Scientist: The target is a bacterial nucleoside diphosphate kinase regulator: MIKQNVPKEILITEANLKRLEGIIQYAPISNEHQKDNLERLSEDLERATVVDSKDIPPDVVTINSTLQIRDLDSGEEMMFTVVLPSNADVSQGRISLLAPVGSAVVGYRSGDVVEWCVPAGLKRLKIERVLYQPEAAGDLDE

The starting antibody Fv, numbered sequentially along each chain, is: VH: QVQLVQSGAEVRKPGASVKVSCKASGDTFTNYLISWVRQAPGQGLEWMGGIILSIGRANYAQAFQGRVTITANESTSTAYMELSSLRSEDTAIYYCAREAGSILSDMYWGAGTLVTVSS VL: DIQMTQSPSTLSASIGDRVTITCRASEGDVEYLAWYQQKPGKAPKLLIYKASNLKSGAPSRFSGSGSGTDFTLTISSLQPDDFATYYCQQQYHVYETFGGGTKLEIK

The two are predicted to dock like this:
């Protein structure tokens, strides 16, 4: 019997969930791909397993985590920190949670493959490693 | 080619602190992970912690939590490791190591800094 | 922290021997595992990254294999320059822990 595919369940802290719900509620939508990506994030949050900050695994992408990804189509790798929109600075590797790649990775873990929408279609990326996570480091003041 | 230049050897008494520096040279990328690794005489390699240079945030091995502080100065591409409440068991060579964001074959090590703790 | 168990701690072998060294992670599906060679008085030198990729310039007699929690470094035909201490390191998680090391000695 073939089982229906179920979207992967993400992990999130109570603090991150509250922040993300607030940010998504007021996010400006300027195009269809941005709308699709934010809708996918909202669906992920609705299905998320909520954990206390002390219990979140260190390989989960949380707000202000630094991670390395690989684009599975091009093979290109990059390292960035996923941040609140107000702290974004692409030249310093700080990518907004509302940006396409930022919205695609939050709540997922090292080894996960995620997808997001761009004008050229769906892009696939692999989360290679989480190099810094505030919760693991005890840096919870954001 | 990237080089990691570490500060010179240190001698300290038990109960003191020591701070070792590690300057990365040879490129201008700010998305580096700098790790600190120590090796006591006749012993293995022990990862102490690491810092993302561009954000100045560090992770620590559980064994060193509370005693080690890793910091960075992004403008000088320099990482620092400070170990407090020194004991004779902390006598070791302290290495820094750097990996870049697309990393794995681009691991670079400093020459090490000997820290001697004796009364 | 992920614990890395490396064995054996000491290995005696002769030139020309095939040598294997193992490393086990306490948990996880570790993909990012490095192998280092270290000679006395020197910093560690990367041999293998991402479990099975040989570092450019490293001798082809070195190979890495394994996945999940179990990993192996193999030297196909031991040479005089290979007598050293070898370490594995997991680089998968936030914490980048080392194995205890394997000292490879001449028999």
């Amino acid at each position: 019997m073939i089982k229906q595919n179920v979207p992967k369940e993400i992990l999130i802290t109570e603090a991150n969930l509250k922040r993300l719900e607030g940010i998504i509620q007021y996010a400006p939508i300027s195009n269809e791909h941005q709308k699709d990506n934010l809708e996918r994030l909202s669906e992920d949050l609705e299905r998320a397993t909520v954990v206390d900050s002390k219990d979140i695994p260190p390989d989960v992408v949380t707000i202000n985590s630094t991670l390395q990804i690989r684009d599975l189509d091009s093979g290109e790798e990059m390292m960035f920190t996923v941040v609140l929109p107000s702290n974004a600075d692409v030249s310093q590797g700080r990518i907004s949670l509302l940006a396409p790649v930022g919205s695609a990775v939050v709540g997922y873990r090292s080894g996960d493959v995620v997808e997001w929408c761009v004008p050229a279609g769906l892009k696939r990326l692999k989360i290679e490693r989480v190099l810094y996570q505030p919760e693991a480091a005890g840096d919870l003041d954001e | 080619q990237v080089q990691l230049v570490q500060s010179g050897a240190e001698v300290r008494k038990p109960g003191a602190s020591v701070k070792v520096s590690c300057k990365a040279s040879g490129d201008t990328f700010t998305n580096y992970l700098i790790s600190w690794v120590r090796q006591a005489p006749g012993q293995g390699l022990e990862w102490m912690g690491g810092i993302i240079l561009s954000i100045g945030r560090a992770n620590y091995a559980q064994a060193f939590q509370g005693r080690v502080t890793i910091t960075a100065n992004e403008s000088t591409s320099t990482a620092y490791m400070e170990l407090s409440s020194l004991r004779s068991e902390d006598t070791a060579i302290y290495y820094c190591a750097r990996e870049a964001g697309s990393i794995l074959s681009d691991m670079y090590w400093g020459a090490g800094t000997l820290v001697t703790v004796s009364s | 922290d992920i614990q890395m168990t490396q064995s054996p701690s000491t290995l005696s072998a002769s030139i020309g021997d095939r040598v294997t060294i193992t490393c086990r992670a306490s948990e996880g599906d570790v993909e990012y595992l490095a192998w280092y060679q270290q000679k006395p008085g020197k910093a560690p030198k990367l041999l293998i990254y991402k479990a099975s990729n040989l570092k450019s310039g490293a001798p082809s007699r070195f190979s890495g294999s394994g996945s999940g929690t179990d990993f192996t470094l193999t030297i196909s035909s031991l040479q005089p320059d290979d007598f050293a201490t070898y370490y594995c390191q997991q680089q998968y998680h936030v914490y980048e822990t080392f194995g205890g090391g394997t000292k490879l000695e001449i028999k």

Colleague: All structures and binding outcomes here are computer predictions, not measurements.

Scientist: Should I prioritize heavy Asn31 to His, Asn59 to Phe and Ser102 to Asp, made together?

Colleague: Heavy Asn31 and Asn59 hydrogen-bond to the target backbone at Met79 and Leu131, and heavy Ser102 rests against target Glu77. No, predicted binding falls sharply. No reliable pose emerges, and the blame can't be assigned to one edit.

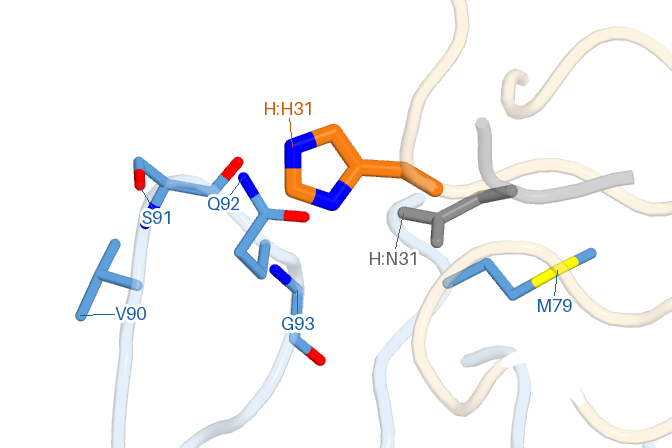
Heavy Asn31 to His near target Met79 and Gln92, with the old side chain gray, the new orange and the target blue. Here and below, any dashes link polar atoms that lie close in one sampled model; only those that persist from model to model count as bonds in the text.

Scientist: How does light Val94 to Thr affect recognition?

Colleague: The valine lies against target Pro58, Val130 and Tyr132. Predicted recognition is essentially the same, so the parent stays. Threonine still meets Tyr132 and adds a backbone hydrogen bond with Val130, probably an even trade between similar shapes.

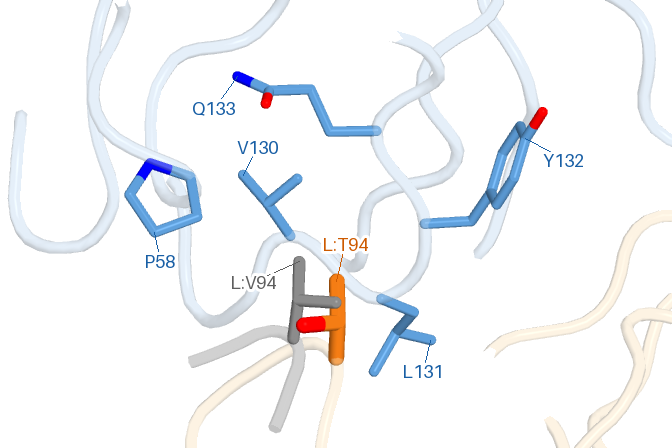
Light Val94 to Thr, with target Pro58, Val130 and Tyr132.

Scientist: Evaluate heavy Ser54 to Asn against the parent.

Colleague: The serine only grazes target Gln92 and Arg94. The variant probably matches the parent and isn't kept. Asparagine finds no lasting partner, suggesting a peripheral position.

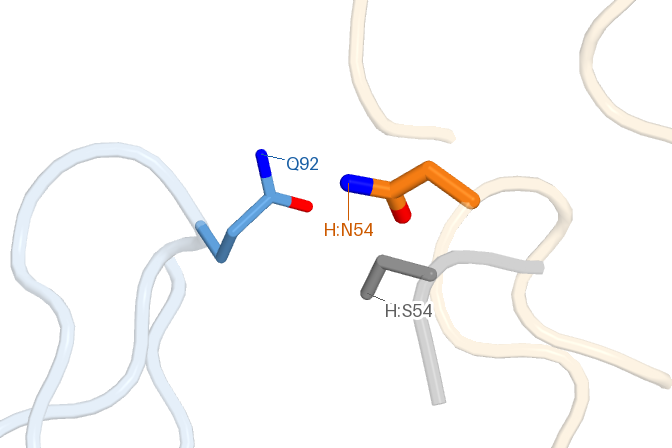
Heavy Ser54 to Asn, with target Gln92.

Scientist: Is heavy Asn31 to Arg worth prioritizing?

Colleague: This CDR-H1 asparagine touches target Met79 and bonds to its backbone. Yes, predicted binding rises, and this becomes the parent. Arginine keeps only the packing, but heavy Ser102 and Ile103 gain hydrogen bonds to target Glu77. The benefit may be indirect, through how CDR-H3 settles.

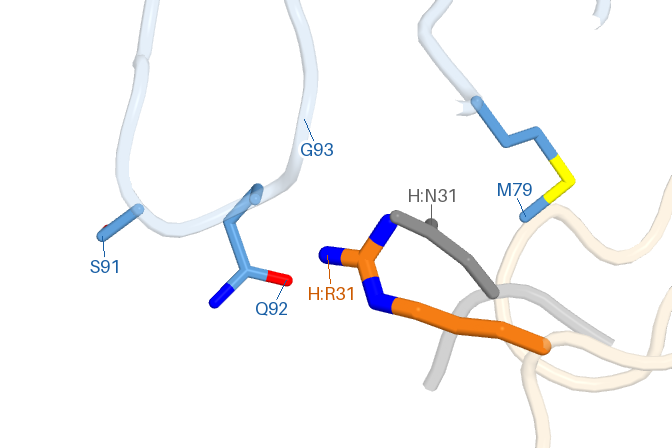
Heavy Asn31 to Arg, with target Met79 and Gln92.

Scientist: Help me understand what heavy Arg57 to Phe does to recognition.

Colleague: This CDR-H2 arginine leans on target Tyr132 and forms salt bridges with Asp139 and Glu142. Predicted recognition suffers badly, leaving no dependable pose. An uncharged ring plausibly suits that acidic neighbourhood poorly.

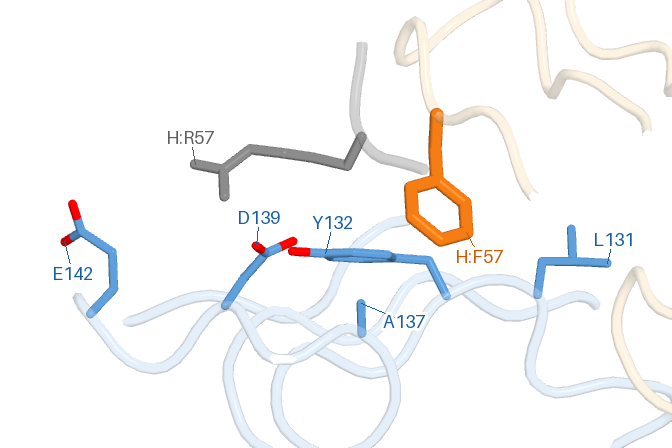
Heavy Arg57 to Phe, with target Tyr132, Asp139 and Glu142.

Scientist: How does light Val94 to Pro compare with the parent?

Colleague: Here the valine contacts target Val130 and Leu131. Proline is expected to match it, so the parent stands. The ring meets target Pro58 instead, apparently exchanging one small nonpolar contact for another.

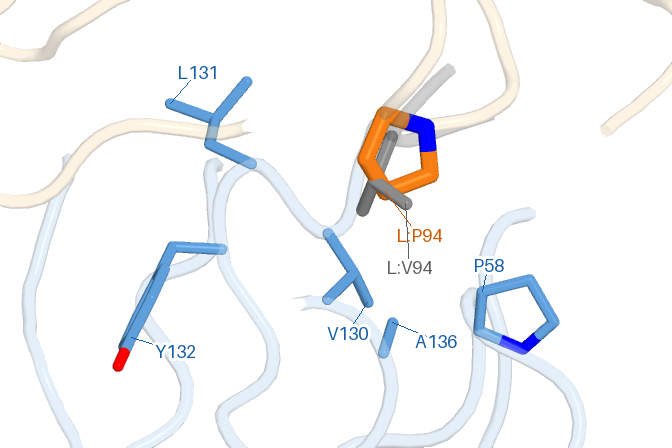
Light Val94 to Pro, with target Pro58, Val130 and Leu131.

Scientist: Should I prioritize heavy Asn59 to Gly with light Tyr32 to Glu and Tyr95 to His?

Colleague: The originals hydrogen-bond to target Leu131, Glu128 and Ala136, respectively. No, predicted binding drops steeply, with no trustworthy pose. Glutamate beside Glu128 could be repelled, but this step doesn't isolate that.

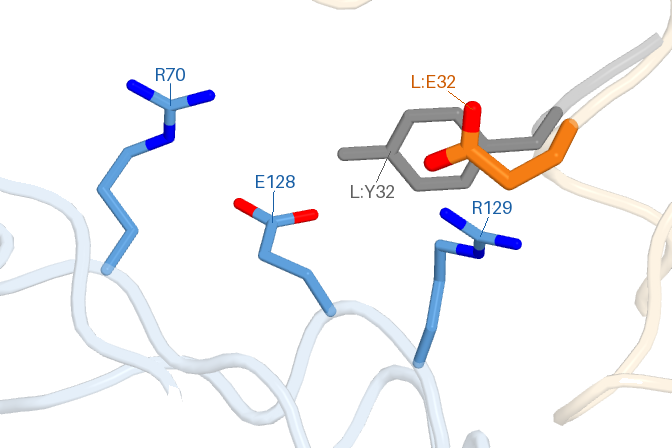
Light Tyr32 to Glu, laid onto the parent's pose, with target Arg70, Glu128 and Arg129.

Scientist: What happens to recognition with heavy Ala58 to Arg, heavy Leu104 to Gln and light Tyr95 to Arg?

Colleague: The alanine skims target Tyr132 and Ala137, the leucine contacts Arg129, and the tyrosine covers Pro58 while bonding to Ala136. Modelled recognition suffers greatly. The glutamine bonds to target Gln68, light Arg95 keeps only the Ala136 bond, and CDR-H3 releases target Glu77. Lost packing may contribute.

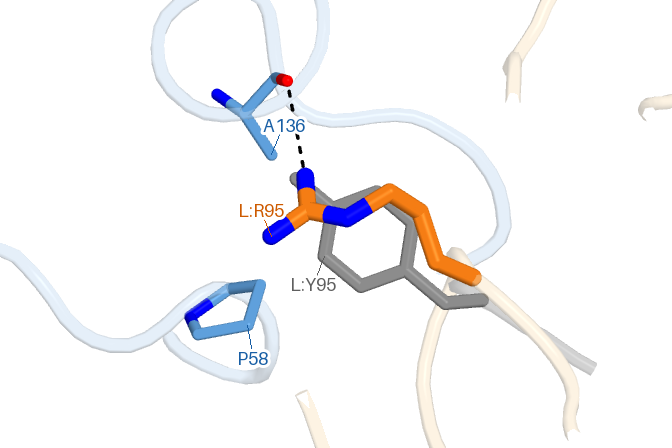
Light Tyr95 to Arg, with target Pro58 and Ala136.

Scientist: Evaluate light His93 to Met.

Colleague: This CDR-L3 histidine sits against target Pro58. The variant is predicted to underperform the parent by a wide margin. Without a credible pose, contacts can't explain why.

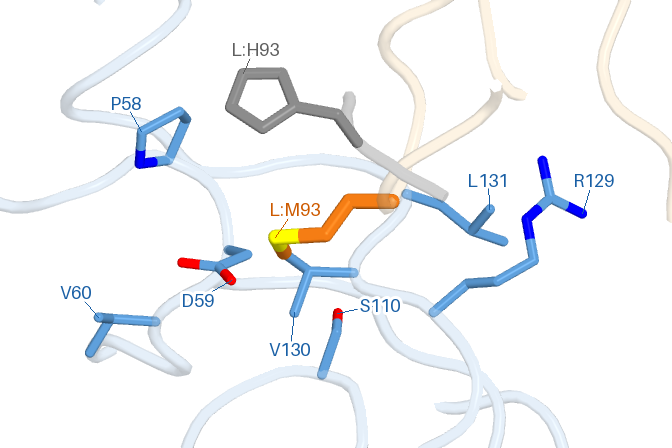
Light His93 to Met, laid onto the parent's pose, with target Pro58, Asp59 and Val130.

Scientist: Would you prioritize heavy Glu99 to Gln?

Colleague: The glutamate forms a salt bridge with target Arg129. No, predicted binding falls. Glutamine hardly reaches Arg129, and heavy Leu104 loses contact with it too. Since the two side chains are nearly the same size, the charge is probably what matters.

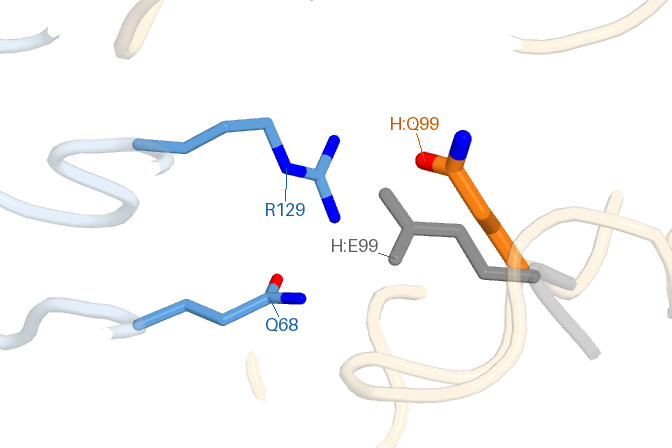
Heavy Glu99 to Gln, with target Gln68 and Arg129.

Scientist: How does recognition respond to light Tyr32 to Arg?

Colleague: The tyrosine hydrogen-bonds to target Glu128 and lies across it and Arg129. Predicted recognition suffers. Arginine makes a salt bridge with Glu128, but heavy Ile103 and Leu104 lose packing. A positive charge against Arg129 may cost more than the bridge returns.

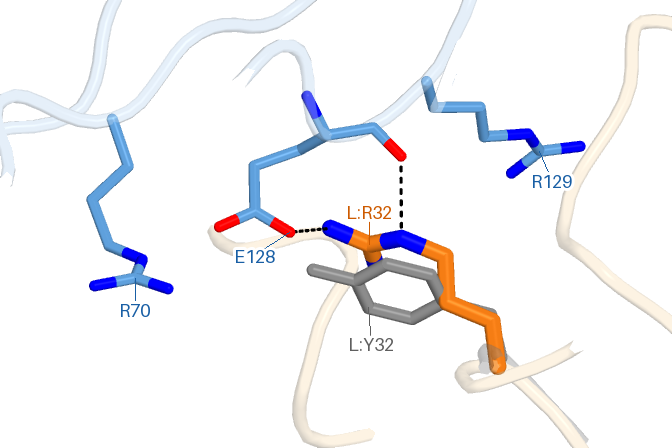
Light Tyr32 to Arg, with target Arg70, Glu128 and Arg129.

Scientist: Compare the parent with a step combining heavy Ile52 to Tyr, heavy Ser102 to Lys and light Tyr32 to Phe.

Colleague: The isoleucine nestles among target Thr66, Met79 and Leu131, while the serine and tyrosine bond to target Glu77 and Glu128. The variant probably underperforms severely. Both hydrogen bonds vanish, and heavy Tyr52 misses Thr66. Lost hydroxyls or added bulk could be responsible.

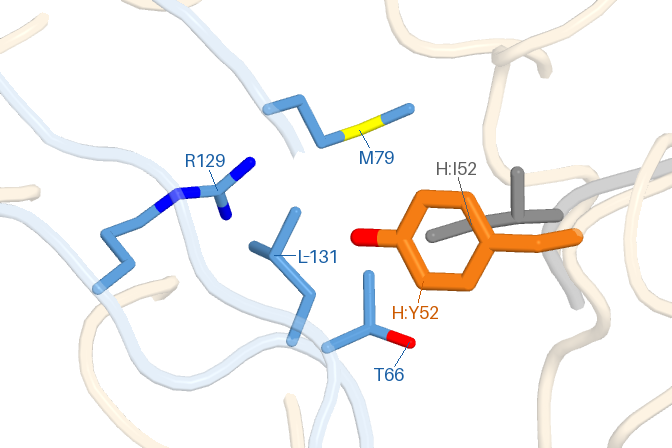
Heavy Ile52 to Tyr, with target Thr66, Met79 and Leu131.

Scientist: Should light His93 to Gly be a priority?

Colleague: Again, the histidine contacts target Pro58. Yes, predicted binding rises, giving a new parent. Glycine itself touches little, but light Gln91 now packs against target Arg129, light Tyr92 meets Pro58, and light Val94 bonds to Pro58's backbone. Although two hydrogen bonds disappear elsewhere, a small, flexible residue seems to let the loop seat better.

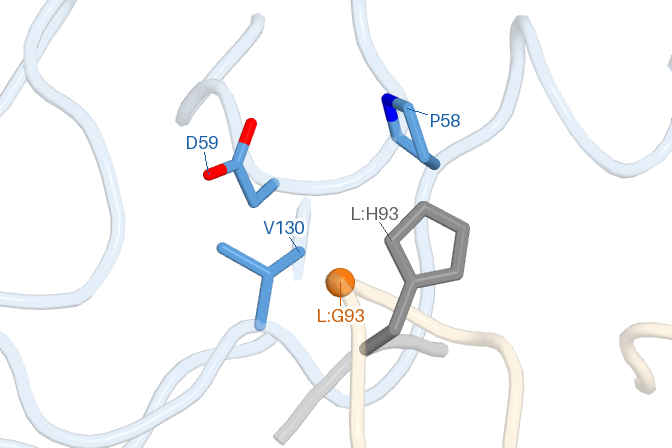
Light His93 to Gly, with target Pro58, Asp59 and Val130.

Scientist: I wonder how heavy Ile103 to Leu affects recognition.

Colleague: The isoleucine contacts target Gln68, Glu77, Glu128 and Arg129, and its backbone bonds to Glu77. Predicted recognition looks about the same, and isoleucine stays. Leucine merely brushes Glu77, so the contacts don't explain the tie.

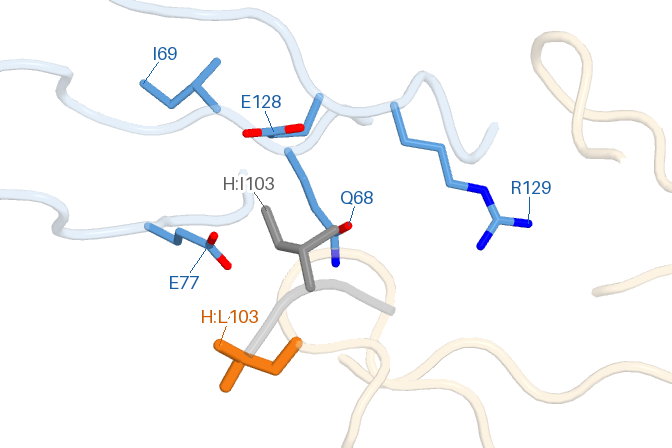
Heavy Ile103 to Leu, with target Gln68, Glu77, Glu128 and Arg129.

Scientist: Evaluate heavy Leu33 to Glu, heavy Ile103 to Asn and light Tyr95 to Lys together.

Colleague: The leucine grazes target Arg129 and Leu131, the isoleucine has the contacts just described, and the tyrosine covers target Pro58. The variant is expected to trail the parent badly. Glutamate finds no stable partner, asparagine bonds to target Arg70, and lysine leaves Pro58. The new polar groups may not repay the lost nonpolar surface.

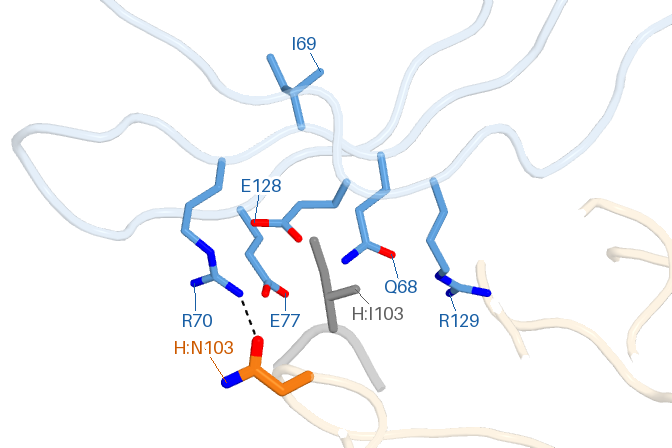
Heavy Ile103 to Asn, with target Gln68, Arg70 and Glu77.

Scientist: Should I prioritize heavy Tyr32 to Ser, heavy Asn59 to Gly and light Lys50 to Tyr?

Colleague: The tyrosine skims target Met79, the asparagine contacts Tyr132 and bonds to Gln133's backbone, and the lysine sits near the similarly charged Arg70. No, predicted binding plunges, and the pose is uncertain. Every step replacing heavy Asn59 fares badly, though always alongside other edits.

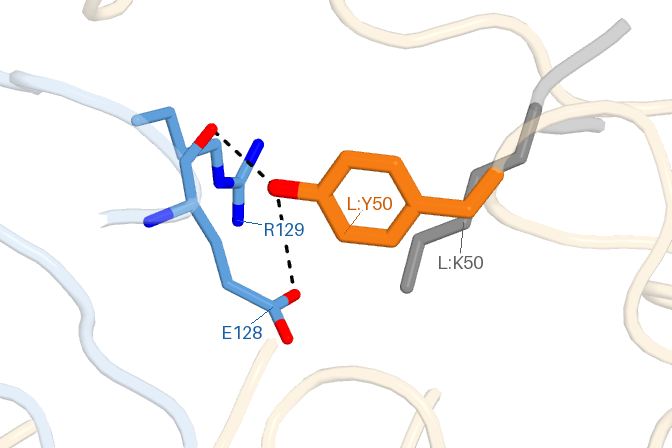
Light Lys50 to Tyr, with target Glu128 and Arg129.

Scientist: What do heavy Ile52 to Val, Ile55 to Thr and Arg57 to Lys do for recognition?

Colleague: Heavy Ile52 contacts target Thr66, Met79 and Leu131, heavy Ile55 grazes Thr66 and Thr81, and heavy Arg57 engages Tyr132, Asp139 and Glu142. Predicted recognition improves, and all three carry forward. Valine keeps Thr66 and Leu131, threonine stays marginal, and lysine keeps Tyr132 without the salt bridges. These contacts don't explain the gain, and no single edit can claim it.

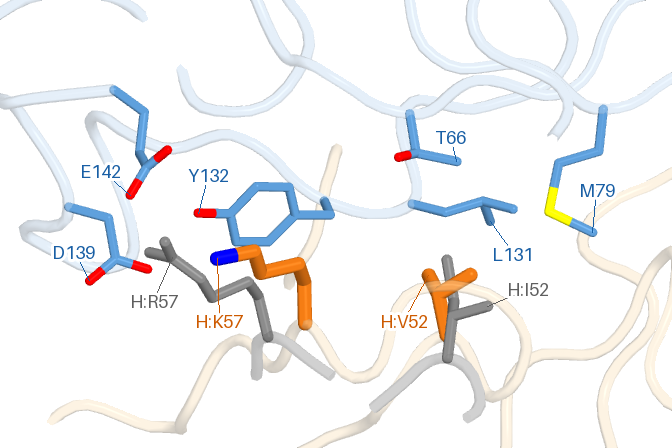
Heavy Ile52 to Val and Arg57 to Lys, with target Thr66, Leu131, Tyr132 and Asp139.

Scientist: Which design is best overall?

Colleague: The one with heavy Arg31, Val52, Thr55 and Lys57 plus light Gly93, predicted to bind far better than the start: VH: QVQLVQSGAEVRKPGASVKVSCKASGDTFTRYLISWVRQAPGQGLEWMGGIVLSTGKANYAQAFQGRVTITANESTSTAYMELSSLRSEDTAIYYCAREAGSILSDMYWGAGTLVTVSS VL: DIQMTQSPSTLSASIGDRVTITCRASEGDVEYLAWYQQKPGKAPKLLIYKASNLKSGAPSRFSGSGSGTDFTLTISSLQPDDFATYYCQQQYGVYETFGGGTKLEIK

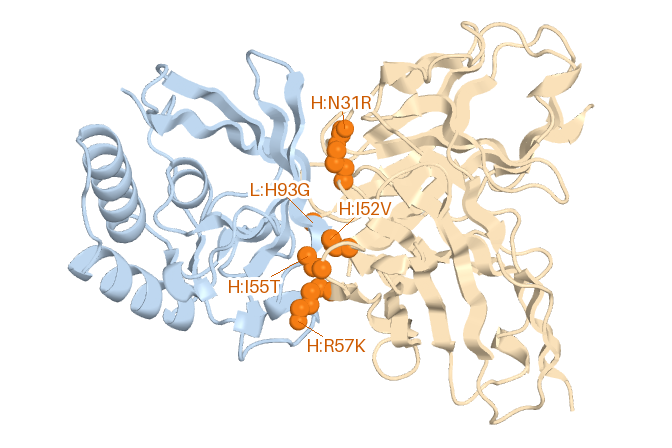
The final complex, target pale blue and binder pale orange, with side chains that differ from the start as orange spheres.

Scientist: What does this target want from a binder?

Colleague: The predictions favor a grip on the target strand from Lys126 to Tyr132. Glutamates at heavy 99 and light 96 pair with target Arg129, light Glu31 pairs with target Lys126, and light Tyr32 offers target Glu128 a ring and a hydroxyl. Around target Leu131 and Tyr132, they favor a compact aliphatic residue at heavy 52, a long positive one at heavy 57 and, less certainly, asparagine at heavy 59.

On the flanks, they favor heavy Arg31 by target Met79, heavy Ser102 bonding to target Glu77, and light Gly93, with tyrosines at light 92 and 95 covering target Pro58. Light 94, heavy 54 and heavy 103 tolerate similar-sized replacements. The predictions argue against neutralizing heavy Glu99, and against arginine at light 32, methionine at light 93 or phenylalanine at heavy 57.